# Side-chain swaps in a nanobody against endoribonuclease YoeB

The target is endoribonuclease YoeB from an Actinomycetes bacterium.

Target sequence: MAKRLETFRLTPKAEKDLAHWHRANKAYVEKIDKLIGAIMTSPFEGIGKPEQLVGILEGHWSRRISGKDRLVYYVDGSELVVTQLRHHY

Starting nanobody, numbered sequentially along the chain: QVQLQESGGGLVQPGGSLRLSCAASGRSGYYYADGWFRQAPGKGREFVASIFRIDGDTDYTDSVKGRFTISRDNAKNTMYLQMNNLKPEDTATYYCARFQTLSNHTSPERAAHWGQGTQVTVSS

Structure prediction before any mutation:
Amino acid sequence: MAKRLETFRLTPKAEKDLAHWHRANKAYVEKIDKLIGAIMTSPFEGIGKPEQLVGILEGHWSRRISGKDRLVYYVDGSELVVTQLRHHY
Amino acid sequence: QVQLQESGGGLVQPGGSLRLSCAASGRSGYYYADGWFRQAPGKGREFVASIFRIDGDTDYTDSVKGRFTISRDNAKNTMYLQMNNLKPEDTATYYCARFQTLSNHTSPERAAHWGQGTQVTVSS
């Protein structure tokens, strides 16, 4: 388990979600930015109520953007991969 | 490391036009926005315009809206600022900037990379 991550990237779905928030609610983009920073520092603990996901999302984690929307991610070596920034799982 | 190089500055009369270019070369890590800032003598760098990489969404400071247009040519890895109806208060050194953050693209302290600047002088 990596303690600090070195890089991050967004999948095409996560990029589409980010563009949505950039147009619809820039405060959420600021929140997402902060959550990514926190995940890079400590991938499985910290702000946003980290939750390990199960089932088809086994290996993924989530952080709360809002009551309705989640940042979904997994860690691959020292890289954070963000897969979703809208809706709930 | 990416290097940013501005060009296209110069001396122009009020009401004139200039087109600034910002060519990017070298390795550029993942990034989310490019922008233009300007600095008059004795002042800090102020936001002028930005363009979001993912969907091309643009933002402008109020004093340039309707006069300046930011655009990007991805094939040439070059960003542009078309400046029309120039005014004396537009006189400044103009810098291009690249942001690796998802937000805060109007804040110069959040920029990851800067060009060296190009002078724009608007004078009768």

All structures and binding effects here are computed rather than measured, so they may be mistaken.

## D55->Y

Swapping D55->Y in the binder's CDR2 has a negative predicted effect relative to the starting design, the current lead. Aspartate lies against target A19 and forms a salt bridge with target R23. Tyrosine touches A19 and H22 but has no charge to offer R23, which may explain the decline.

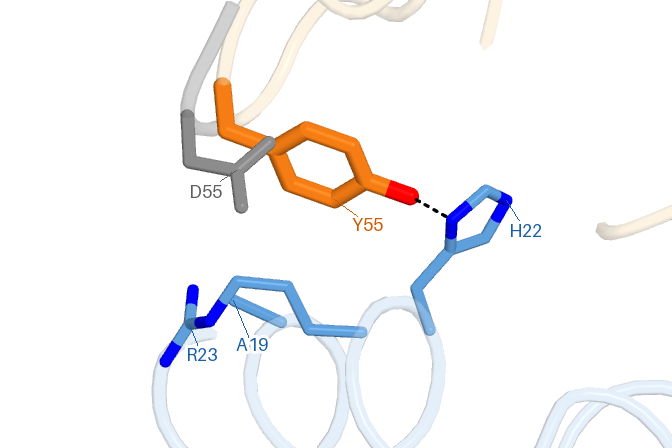
D55->Y beside target A19, H22 and R23, with the old side chain gray, the new one orange and target residues blue. Only one of the repeated predictions is pictured each time, with dashes for its possible hydrogen bonds; the discussion ignores those that don't recur across predictions.

## D55->F

For D55->F, the predicted effect is also negative. The ring reaches target L18, A19 and H22, but the R23 salt bridge again disappears. Extra nonpolar contact apparently does not make up for the acid.

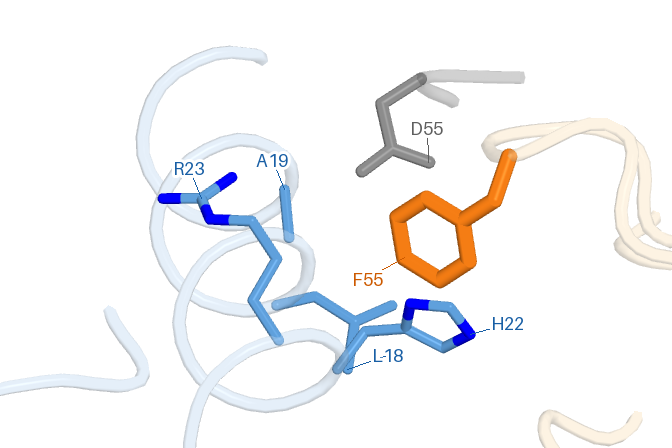
D55->F with target L18, A19, H22 and R23.

## F52->N

F52->N has a strongly negative predicted effect. In the current lead, this CDR2 phenylalanine rests against L18 and H22 on a target helix. The mutant cannot be placed reliably on the target, suggesting that a small polar amide is a poor substitute for the ring.

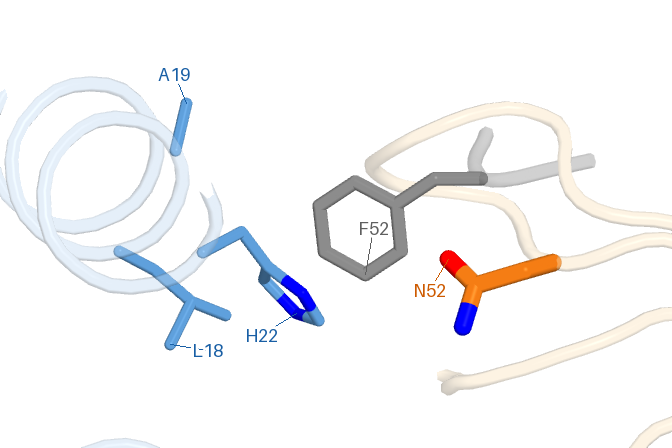
F52->N with target L18, A19 and H22.

## F52->W + D57->Y

Together, F52->W + D57->Y give a negative predicted effect. Tryptophan keeps the contacts with target L18 and H22 and adds a hydrogen bond to H22. Tyrosine, also in CDR2, touches H22 and K26 but loses aspartate's hydrogen bond to H22. Either swap could be responsible.

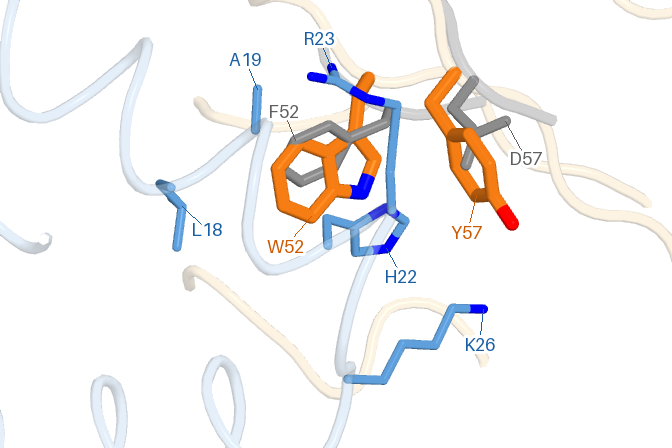
F52->W + D57->Y with target L18, A19, H22, R23 and K26.

## R53->N + T101->S + L102->Y

The predicted effect of R53->N + T101->S + L102->Y is strongly negative, and the binding arrangement becomes uncertain. In the current lead, CDR2's R53 forms a salt bridge with target E15. In CDR3, T101 grazes target D33, while L102 nestles among F8, L18, D33 and I36. Lost charge or crowding by tyrosine could each contribute.

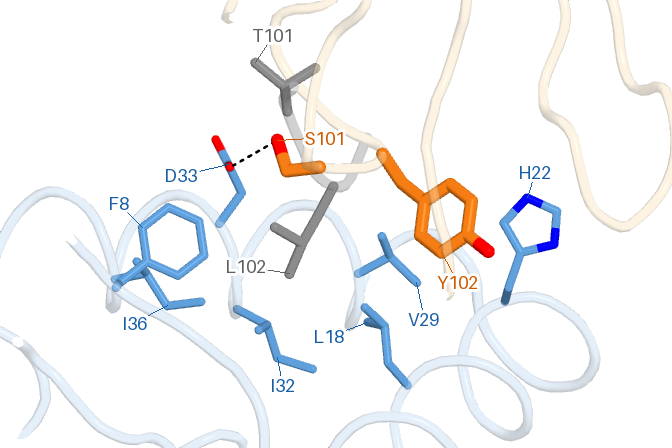
L102->Y and T101->S with target F8, L18, V29, D33 and I36.

## I54->N + S103->K

With I54->N + S103->K, the predicted effect is sharply negative, leaving no dependable model of the complex. I54 in CDR2 lies against target E15, while S103 in CDR3 contacts V29 and E30 and hydrogen-bonds to D33. Lysine might be too long despite the nearby acids, but its role cannot be separated from asparagine's.

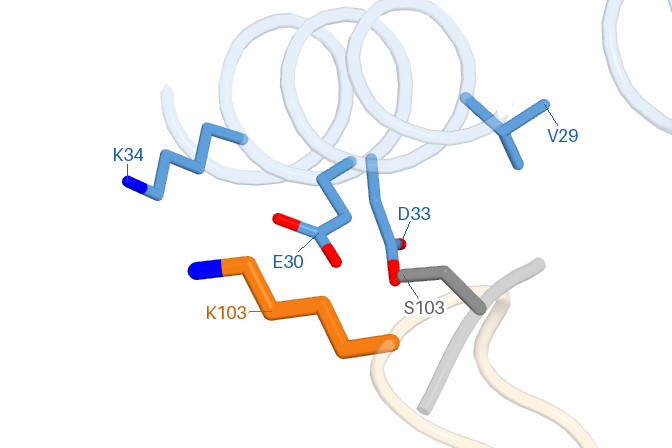
S103->K, overlaid on the earlier design's pose, with target V29, E30, D33 and K34.

## D57->S + T101->P

D57->S + T101->P produces a large negative predicted effect, with the binder's placement unresolved. The swaps replace an acid that hydrogen-bonds to target H22 and a threonine at the edge of D33. Proline restricts the backbone and could distort CDR3, though neither swap is isolated.

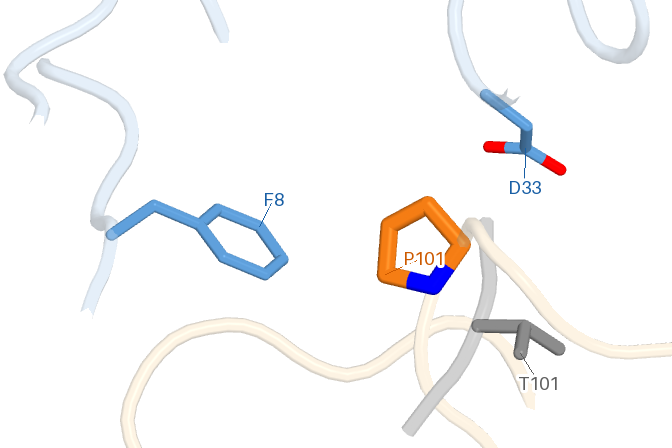
T101->P with target F8 and D33.

## I54->E + L102->I

For I54->E + L102->I, the predicted effect is strongly negative, and no trustworthy binding geometry emerges. Glutamate puts a like charge where I54 meets target E15. Isoleucine branches closer to the backbone than leucine and may fit less well among target F8, L18 and I36. Both explanations are tentative.

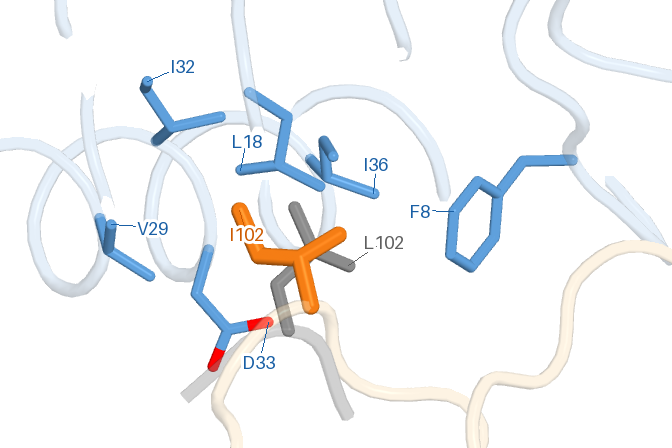
L102->I with target F8, L18, D33 and I36.

## I54->V + S103->A

I54->V + S103->A has a positive predicted effect, and this mutant becomes the current lead. Valine retains the contact with target E15 and adds L18 and A19. Alanine gives up serine's hydrogen bonds and only brushes target D33, which gains a backbone hydrogen bond from binder L102. Smaller side chains may let the loops settle better, but the credit belongs to the pair.

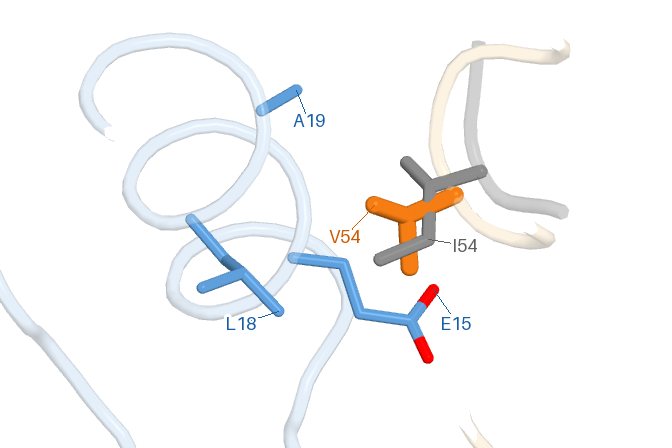
I54->V with target E15, L18 and A19.

## F52->L

On the updated current lead, F52->L gives a strongly negative predicted effect. Without the ring against target L18 and H22, the model finds no convincing placement. Since leucine is also hydrophobic, the site seems to need an aromatic ring's size or flat shape.

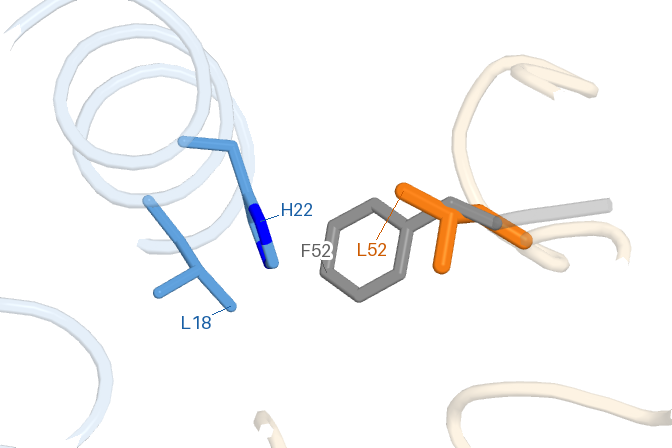
F52->L with target L18 and H22.

## D57->G

The predicted effect of D57->G is negative. Aspartate leans against target H22, whereas glycine makes no lasting contact. The lost contact, or a more flexible CDR2, may account for the result.

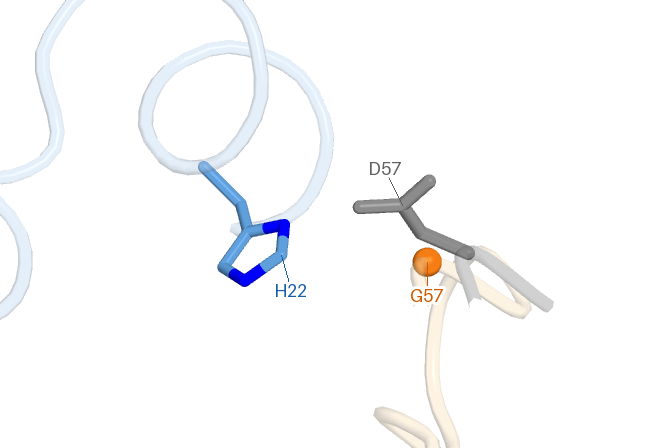
D57->G with target H22.

## Y30->R

Y30->R is predicted to be roughly neutral, so the current lead stays. Like tyrosine, this CDR1 arginine touches target R9, and it adds a salt bridge to E15. Binder D57 also pairs with target R23. These gains may be offset as binder Y32 loses target F8 and L102 loses its hydrogen bond to D33.

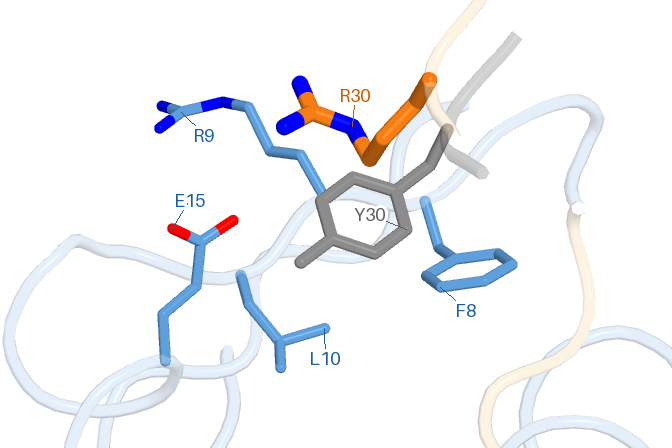
Y30->R with target F8, R9, L10 and E15.

## Y30->V

With Y30->V, the predicted effect is again neutral, and the swap is not kept. Valine only skims F8 and R9 on the target's strand, so tyrosine's firmer contact with R9 appears dispensable.

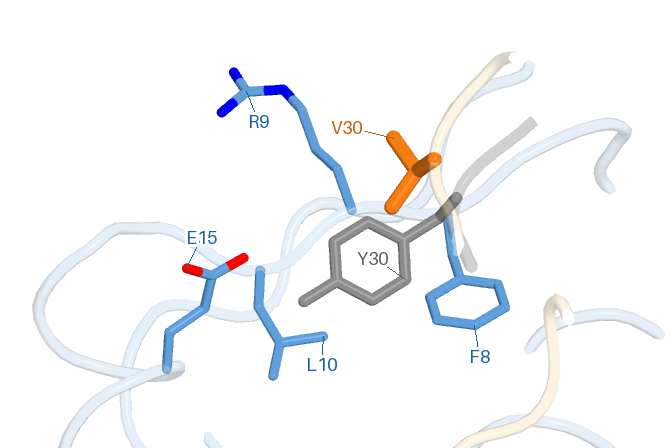
Y30->V with target F8, R9, L10 and E15.

## T101->S

Alone, T101->S has a positive predicted effect and joins the current lead. Threonine's faint contact with target D33 disappears, and serine makes no persistent replacement. Binder Y30 gains contact with target E15, while L102 loses its backbone hydrogen bond to D33. The contacts do not clearly explain the improvement.

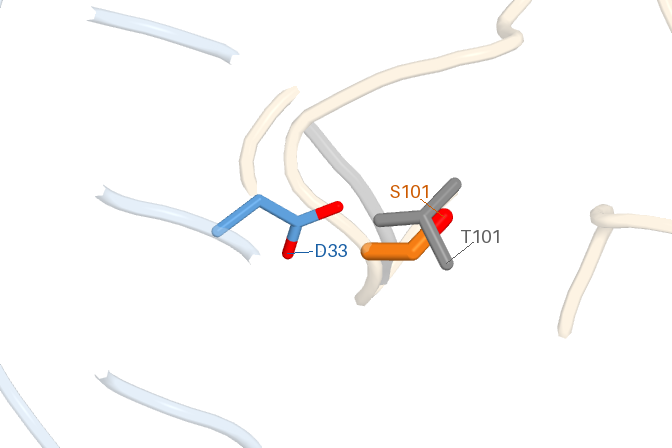
T101->S with target D33.

## Y30->W + D57->S

A large negative predicted effect follows Y30->W + D57->S. Y30 now spans target F8, R9, L10 and E15. Tryptophan keeps its hydrogen bond to E15 and reaches L18, while serine hydrogen-bonds to H22, where aspartate rested. However, binder Y32, F52 and V54 lose contact with target F8, L18 and E15, respectively. The bulkier ring may displace its neighbors, or the missing acid may matter.

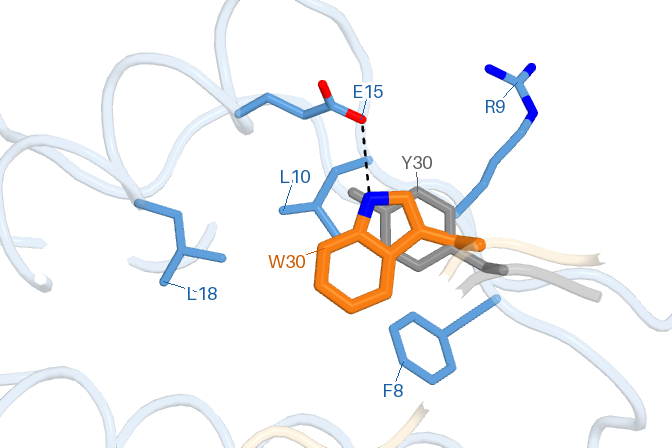
Y30->W with target F8, R9, L10, E15 and L18.

## Y30->R + F52->L + L102->D

The predicted effect of Y30->R + F52->L + L102->D is strongly negative, with no reliable bound arrangement. Earlier, Y30->R was neutral alone, whereas F52->L was very unfavorable. Aspartate probably adds to the problem, placing a charge where leucine meets target L18, V29, I32 and the acidic D33.

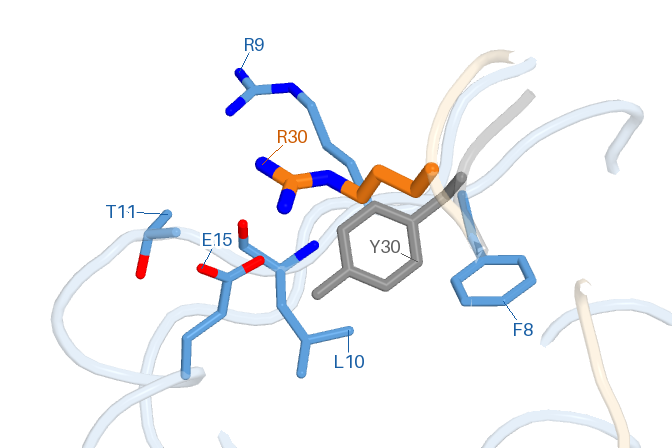
Y30->R, overlaid on the earlier design's pose, with target F8, R9, L10, T11 and E15.

## Y30->N + A33->G + F52->Y

For Y30->N + A33->G + F52->Y, the predicted effect is positive, and all three swaps are kept. Asparagine retains only the contact with target R9, and CDR1 position 33 makes no sustained contact before or after. Y52 preserves the aromatic contact with target L18 and H22. Binder Y32 gains target L10, D55 gains H22, and D57 forms a salt bridge with K26. No single swap can be credited.

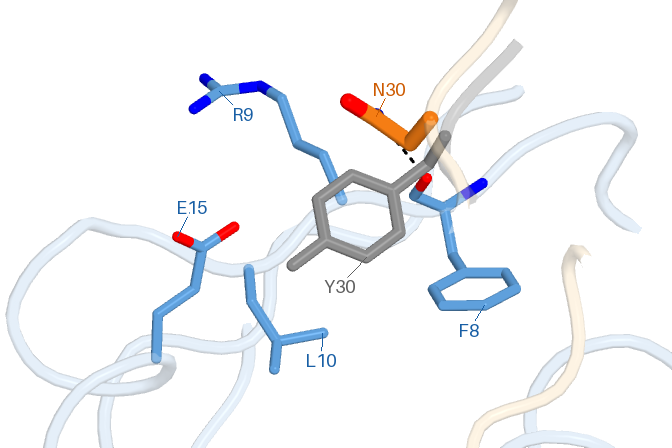
Y30->N with target F8, R9, L10 and E15.

## The resulting design

The best design carries Y30->N + A33->G + F52->Y + I54->V + T101->S + S103->A. It is predicted to bind far better than the start, with a confidently modelled interface.

Final sequence: QVQLQESGGGLVQPGGSLRLSCAASGRSGNYYGDGWFRQAPGKGREFVASIYRVDGDTDYTDSVKGRFTISRDNAKNTMYLQMNNLKPEDTATYYCARFQSLANHTSPERAAHWGQGTQVTVSS

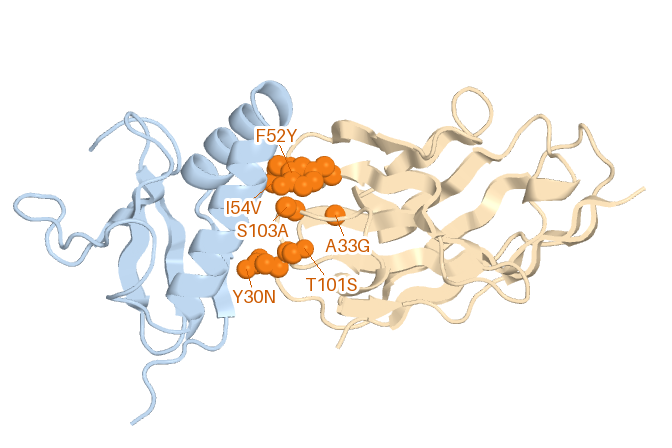
The final complex, with the target pale blue, the binder pale orange and side chains that differ from the start as orange spheres.

## What the target wants from a binder

The predictions favor a nonpolar center around target L18. Binder position 52 calls for phenylalanine or tyrosine against L18 and H22, while Y32 covers F8, L10 and L18, and L102 sits among F8, L18, D33 and I36. Around them, binder R53 and R110 pair with target E15 and D33, and aspartates at 55 and 57 face H22, with D57 reaching K26. Y32 and R110 are never swapped, and R53 and L102 only in combinations, so their importance is inferred largely from contacts.

Small residues are favored at binder positions 54, 101 and 103, namely valine, serine and alanine, while position 30 tolerates varied chemistry. The predictions argue against losing the ring at 52, putting aromatics at 55 or removing the side chain at 57. Combined swaps also suggest caution with polar residues at 54, any replacement of L102, proline at 101, lysine at 103 and tryptophan at 30.